# Side-chain preferences of a minibinder against CutA

The target was the divalent-cation tolerance protein CutA from Verrucomicrobiota. Its binding site was a mostly helical surface bordered by loops, which a 90-residue minibinder met with its first and fourth helices.

Target sequence: MIERQNGTDEEVLICLTTFPDAEKASQIGTVWVESQLAACLNFLPGAESIYRWEGKIESSSEVLAIVKTTRGRLPELEASLQELHPYELPEFLILSPEGGSAEYLKWVRGETTLDKSPS

Starting binder sequence: NDEDKKGLTFKEKAYRHMARRFFRLAAEGGFEAESPAEAADFVSRRLGLSQEDQDFIRAFFENNEGDDLTDDEAALQAGRILRILREANQ

Backbone model:
């Protein structure tokens, strides 16, 4: 079943960022999944980036990350990105899916929502 | 590996990330800590964290200072600390 989304804190979002290599992607992704800042990340290695930096055209190999999270987590996710990411100006683009399968969206919300368990 | 902000490993970045957070939280509570572990102890008690969580957070700083953690271990522990802080702020 397809669920359409609204702009509440439970809205599932896709964030795009890149990492210089798989080790950094795994390290940062681990922090985000363990802290429930993200439900999961997909890593696509072999991305080739071309850009102008300090007046010169440069290129590099990177890992593209597709981050699945919820709107309520964005402020802390961005703060964590700024603290942990190896670049001073990391890519961070936010995409808002119109909707998705209801069970998948529920899973993403569940993985980014606090579960106040007794300790 | 290496070029992240010139010479910092991931575990050093994770240490700095957590240390800055705990120093800030301690200062907001009126306490000027002299080390990240001291800040963590103050914040942990102020937030009413369980003894298990307090011990976990203190060990994170002590193990990173002793270079006893791998980058992968530091990532898991930093993520867990952030989760602990979030749960305490509810």
């Amino acid at each position: 079943m397809i669920e359409r989304q609204n702009g509440t804190d439970e809205e599932v979002l896709i964030c795009l960022t890149t990492f210089p290599d798989a080790e950094k992607a795994s390290q940062i992704g681990t922090v985000w999944v363990e802290s429930q800042l993200a439900a999961c990340l997909n890593f696509l290695p072999g991305a080739e980036s071309i850009y102008r930096w300090e007046g010169k055209i440069e290129s590099s190999s990177e890992v593209l990350a597709i981050v699945k999270t919820t709107r309520g987590r964005l402020p802390e996710l961005e703060a964590s990105l700024q603290e942990l990411h190896p670049y001073e100006l990391p890519e961070f683009l936010i995409l808002s899916p119109e909707g998705g399968s209801a069970e998948y969206l529920k899973w993403v919300r569940g993985e980014t929502t606090l579960d106040k368990s007794p300790s | 590996n290496d070029e992240d902000k010139k010479g910092l490993t991931f575990k050093e970045k994770a240490y700095r990330h957590m240390a800055r957070r705990f120093f800030r939280l301690a200062a907001e509570g009126g306490f000027e800590a002299e080390s990240p572990a001291e800040a963590a102890d103050f914040v942990s008690r102020r937030l009413g964290l369980s003894q298990e969580d307090q011990d976990f957070i203190r060990a994170f700083f002590e193990n990173n200072e002793g270079d006893d953690l791998t980058d992968d271990e530091a990532a898991l522990q930093a993520g867990r600390i952030l989760r602990i802080l979030r749960e305490a702020n509810q």

Binder helix 1 lay against target Ile28, Leu84 and the acidic Glu76 and Glu83. Helix 4 ran from target Gln27 and Thr30 past Ser35 and Gln36 to Leu114.

Structures and binding changes were computed, not measured, and reflect how a structure prediction model rated each variant's interface. Each round applied one or more swaps to the working design, the best variant up to that point, and was compared with it.

## The helical faces around target Leu84 and Gln27

Round 1 made the swap A14L in binder helix 1, where alanine only grazed target Leu84. Computed binding went up, and the variant became the working design. Leu14 rested against Leu84, while binder Phe10 lost its contact with target Val31. The longer nonpolar side chain probably filled space that a methyl group had left open.

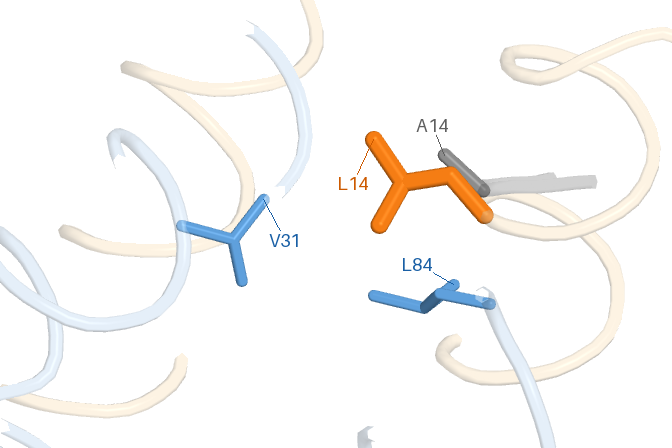
A14L near target Val31 and Leu84, with the old side chain in gray, the new one in orange and target residues in blue. These views use one predicted model apiece and draw its polar contacts as dashes; some don't hold up in repeat predictions, and the text doesn't count them.

Round 2 tested D71R in helix 4, replacing an aspartate that hydrogen-bonded to target Gln27 and sat near the likewise negative Glu23. The swap was predicted to diminish binding and was dropped. Arginine formed a salt bridge with Glu23 and still touched Gln27, but the hydrogen bond was gone. That bond may have been worth more than a charge pair made by a long, flexible side chain.

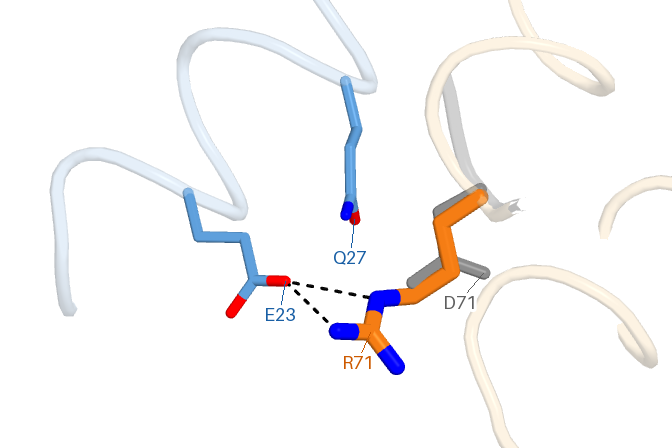
D71R beside target Glu23 and Gln27.

## Target Thr30, Ser35 and the bordering loops

Round 3 combined R16K and R83E. Binder Arg16, in helix 1, had no lasting contact with the target, whereas Arg83, in helix 4, lay against target Gln36. Computed binding fell sharply, and neither swap was kept. The binder could not be placed reliably. Charge reversal at the interface seemed a likelier cause than the conservative change at position 16, but this round could not separate them.

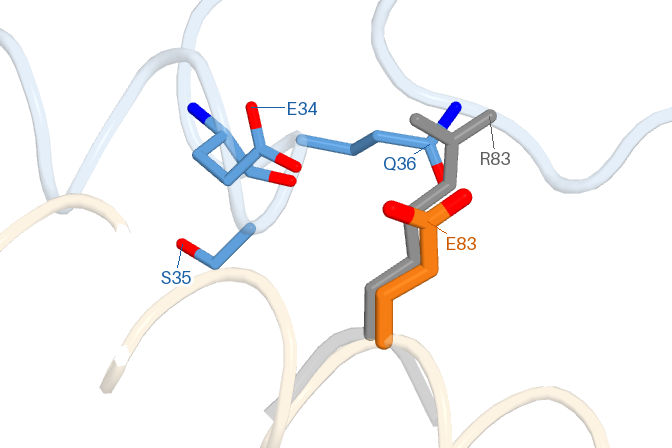
R83E with target Glu34, Ser35 and Gln36.

Round 4 paired A75I with R83Y, both in helix 4, where the old residues touched target Thr30 and Gln36, respectively. A large loss of binding was predicted, so the working design stood. No dependable arrangement of the complex emerged. Either the branched isoleucine or the uncharged aromatic ring could have fitted poorly.

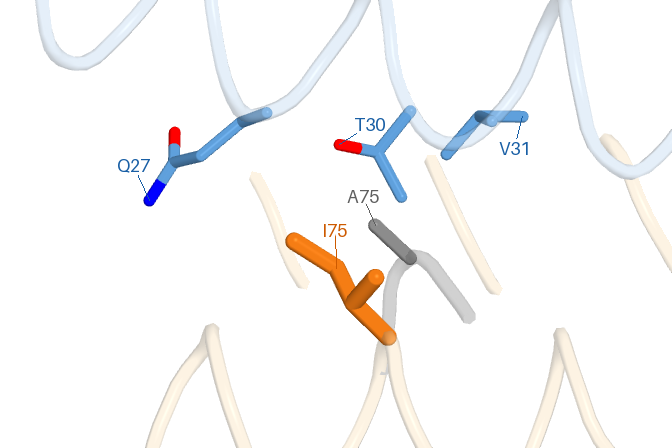
A75I facing target Gln27, Thr30 and Val31.

Round 5 applied A75I alone, again replacing the methyl group that met target Thr30. Computed binding went far down, and alanine was retained. With the binder's position uncertain, no new contacts could be read, but the helices probably approached too closely here to admit isoleucine. This swap was enough to account for round 4, leaving the effect of Tyr83 unknown.

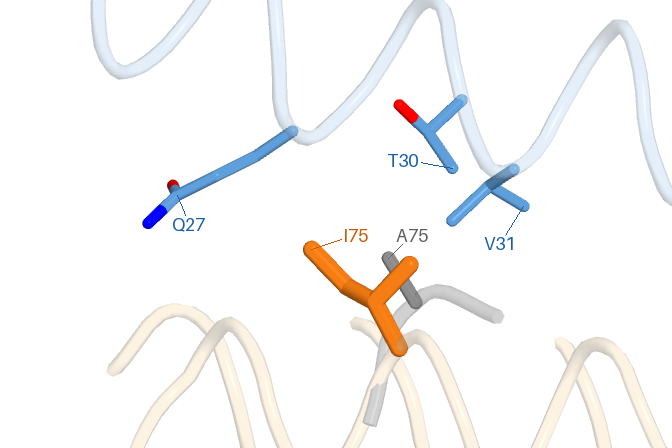
A75I and the neighboring target residues Gln27, Thr30 and Val31.

Round 6 introduced K13T and L82Q. In helix 1, Lys13 touched target Leu84 and hydrogen-bonded to the backbone of His85; in helix 4, Leu82 leaned on target Ser35. Together the swaps were predicted to diminish binding greatly and were discarded. The model settled on no convincing complex. Threonine may have been too short to reach the backbone, or glutamine too polar to replace leucine.

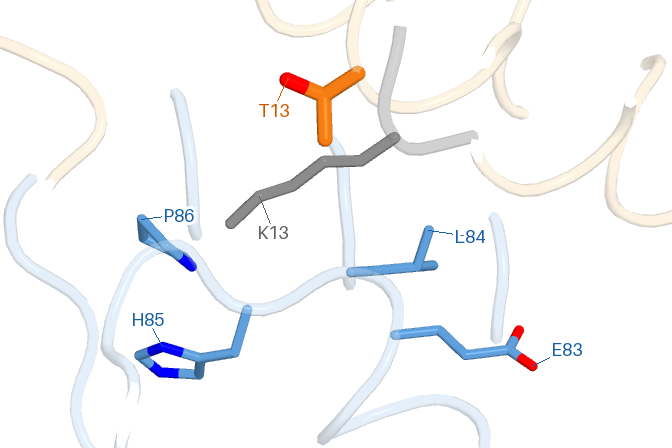
K13T near target Glu83, Leu84, His85 and Pro86.

In round 7, R83K exchanged the arginine resting on target Gln36 for lysine. Computed binding held about level, and the working design kept arginine. Lysine touched Gln36 as well, suggesting that another long, positive side chain could do the same job.

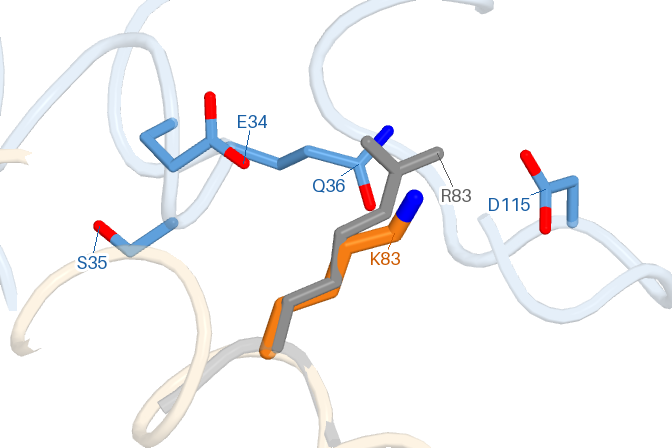
R83K among target Glu34, Ser35, Gln36 and Asp115.

Round 8 tried E87M near the end of helix 4, where glutamate only brushed target Leu114. Predicted binding was essentially unchanged, and the swap was not adopted. Methionine did settle against Leu114, but extra nonpolar contact at this edge of the site apparently added little.

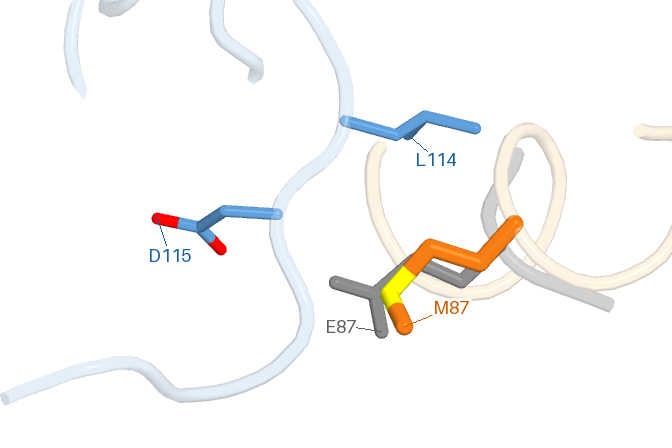
E87M next to target Leu114 and Asp115.

Round 9 made R83E by itself, at the arginine contacting target Gln36. Computed binding dropped steeply, and Arg83 stayed. The variant had no trustworthy placement on the target. Since lysine was tolerated, charge was the likely cause: glutamate could have been repelled by nearby target Glu34 and Asp115. This swap sufficed to explain round 3 without R16K.

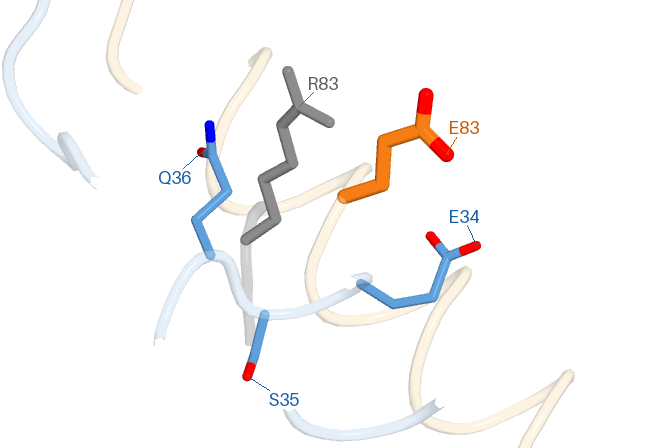
R83E opposite target Glu34, Ser35 and Gln36.

## Binder helix 1 against target Ile28 and Leu84

Round 10 used K13Y to replace the lysine that lay along target Leu84 and bonded to the His85 backbone. The swap was predicted to diminish binding severely and was set aside. No reliable contacts could be assigned. A rigid ring probably could not follow the path by which flexible lysine delivered its amino group to the backbone.

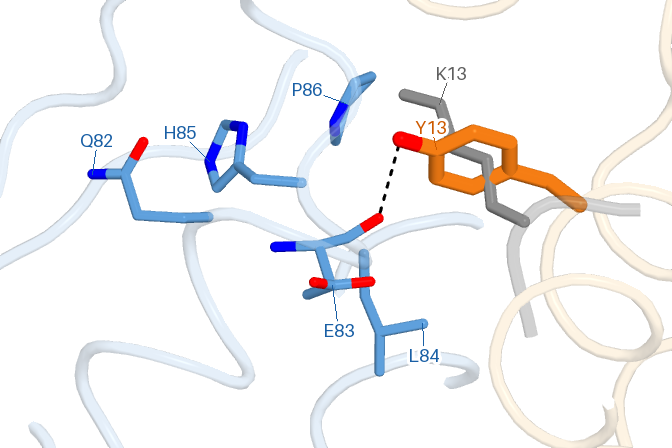
K13Y beside the target stretch from Gln82 to Pro86.

Round 11 joined D2N to F10Y. Binder Asp2, in the opening loop, had no stable partner on the target, while Phe10 in helix 1 sat against target Gln27 and Ile28. Computed binding went down by a wide margin, and both swaps were rejected. The bound geometry was uncertain. Burying a hydroxyl near Ile28 could have been costly, although D2N could not be ruled out.

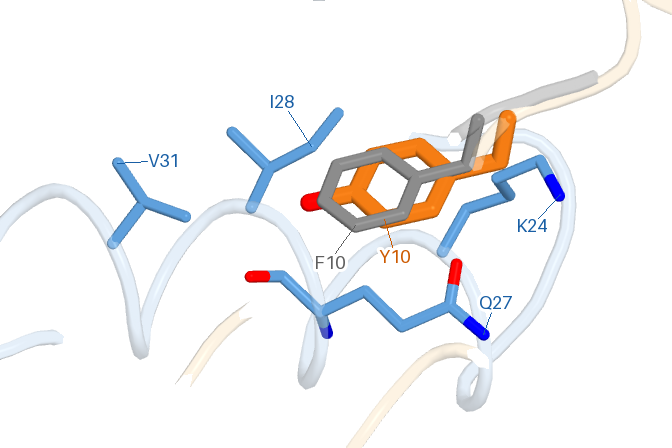
F10Y with target Lys24, Gln27, Ile28 and Val31.

Round 12 made L14I and G29A in helix 1, where Leu14 contacted target Leu84 and Gly29 made no persistent target contact. The prediction was for much weaker binding, which left the working design as it was. The model could not position this variant with confidence. Isoleucine's branch next to the backbone might have spoiled the fit, or Ala29 might have disturbed the binder's own fold.

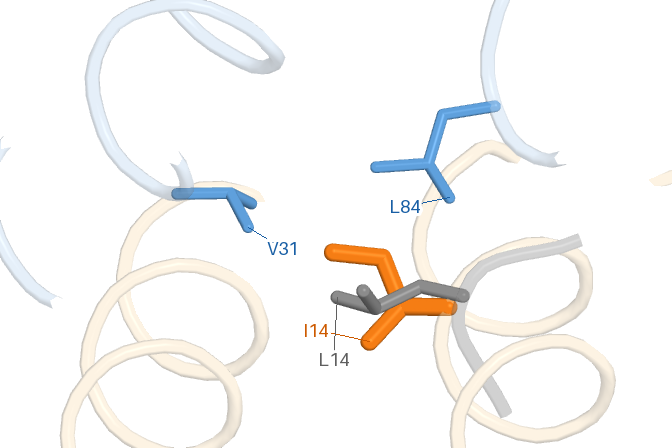
L14I near target Val31 and Leu84.

Round 13 tested H17M, at a helix 1 histidine that touched target Glu83 and Leu84. The swap was predicted to boost binding greatly and entered the working design. Methionine kept those contacts and also reached target Ser80. Elsewhere, binder Asp2 gained a salt bridge to target Lys24, and binder Arg86 a hydrogen bond to target Gln36. A flexible, nonpolar chain probably fitted the surface around Leu84 better than a polar ring.

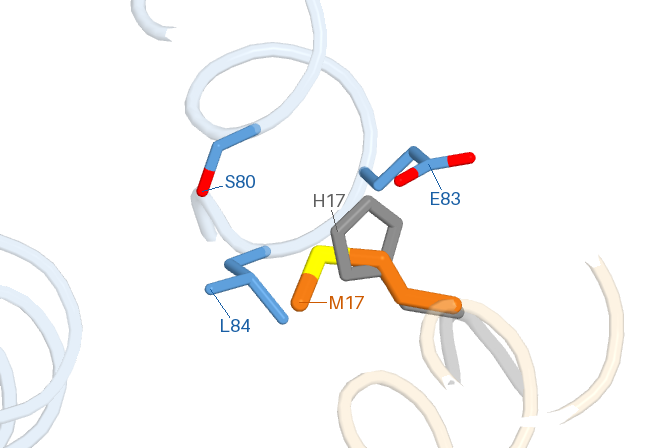
H17M facing target Ser80, Glu83 and Leu84.

## Binder helix 4 and its surroundings

Round 14 combined N64M in helix 3 with D68R in the following loop; neither old residue contacted the target consistently. Computed binding rose, and both swaps were carried forward. The new residues likewise formed no steady contacts, and binder Lys13 lost a hydrogen bond to the backbone of target Leu84. The contacts did not explain the gain, and neither swap could be credited alone.

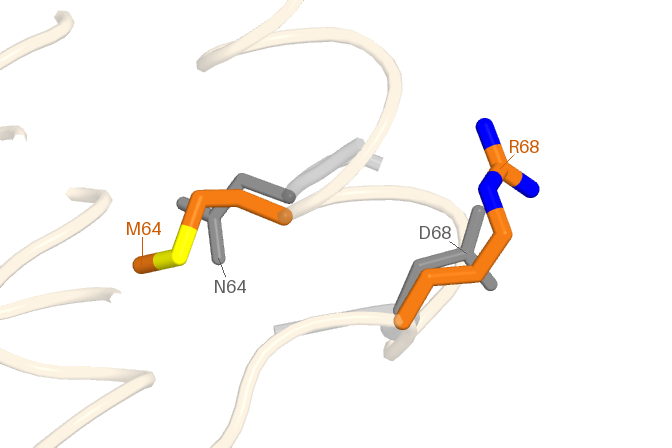
N64M and D68R on the binder, with no target residue near enough to be drawn.

Round 15 paired M17H with A75F, replacing the methionine on target Ser80, Glu83 and Leu84 and the alanine on target Thr30. Computed binding went down heavily, and the pair was not kept. The binder shifted: His17 touched target Val31 and Leu84 and hydrogen-bonded to Ser35 and Ser80, while Phe75 met target Gln27 and Thr30. Binder Phe10 and Leu14 came away from target Ile28 and Leu84, and binder Arg20 replaced Arg21 in the salt bridge to target Glu76. Losing methionine and crowding position 75 were both plausible causes, given rounds 13 and 5.

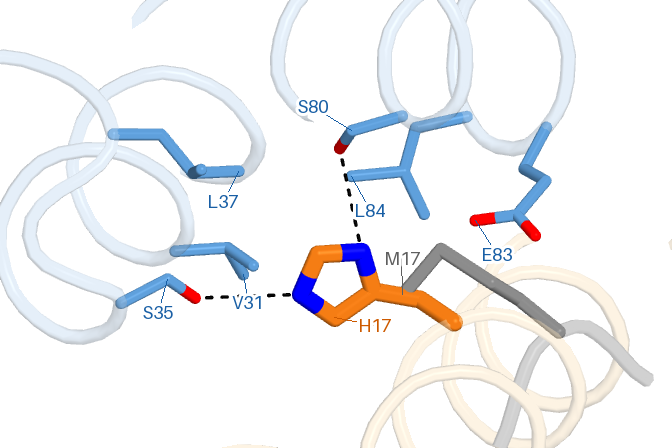
M17H among target Val31, Ser35, Ser80, Glu83 and Leu84.

Round 16 applied L82F to the helix 4 leucine beside target Ser35. Predicted binding declined, so leucine remained. Phenylalanine still met Ser35, and binder Arg83 gained a hydrogen bond to the backbone of target Glu34. However, binder Arg80 lost contact with Glu34, and binder Asp2 lost its salt bridge to target Lys24. The larger ring may have nudged the binder out of its best fit.

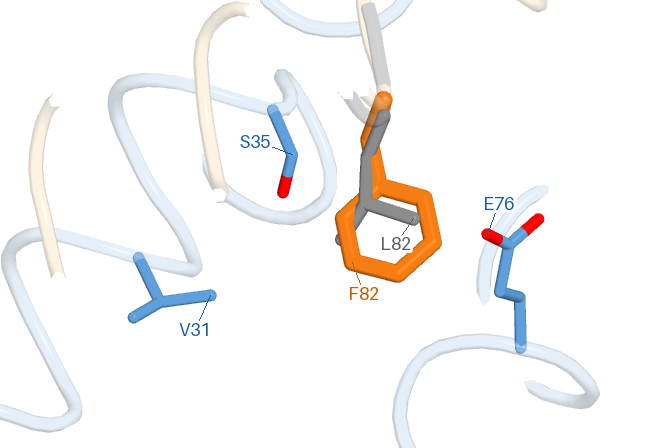
L82F near target Val31, Ser35 and Glu76.

## The whole interface

The best design overall came from round 14 and carried A14L, H17M, N64M and D68R. Its computed binding was far above that of the starting design, and its interface was predicted with confidence.

Final binder sequence: NDEDKKGLTFKEKLYRMMARRFFRLAAEGGFEAESPAEAADFVSRRLGLSQEDQDFIRAFFENMEGDRLTDDEAALQAGRILRILREANQ

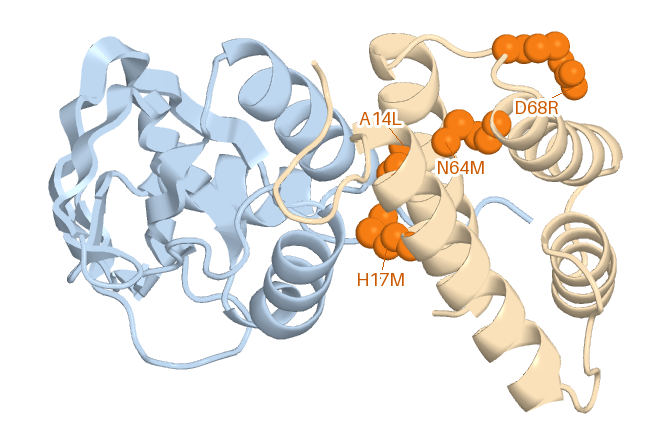
The final complex, with the target in pale blue, the binder in pale orange and side chains that differ from the start as orange spheres.

On binder helix 1, the predictions favored nonpolar side chains around target Leu84, namely leucine at 14 and methionine at 17, along with a flexible lysine at 13 reaching the target His85 backbone. Binder Phe10 covered target Ile28, and binder Arg20 and Arg21 paired with target Glu83 and Glu76, although none of these positions was tested alone.

On helix 4, they favored a hydrogen-bonding aspartate at 71 for target Gln27, a small alanine at 75 against target Thr30, leucine at 82 by target Ser35, and arginine or lysine at 83 by target Gln36. Binder Met64 and Arg68 were favored only as a pair, for reasons that remained unclear. The predictions argued most strongly against tyrosine at 13, a bulky branched residue at 75 and negative charge at 83, and less strongly against arginine at 71 and phenylalanine at 82.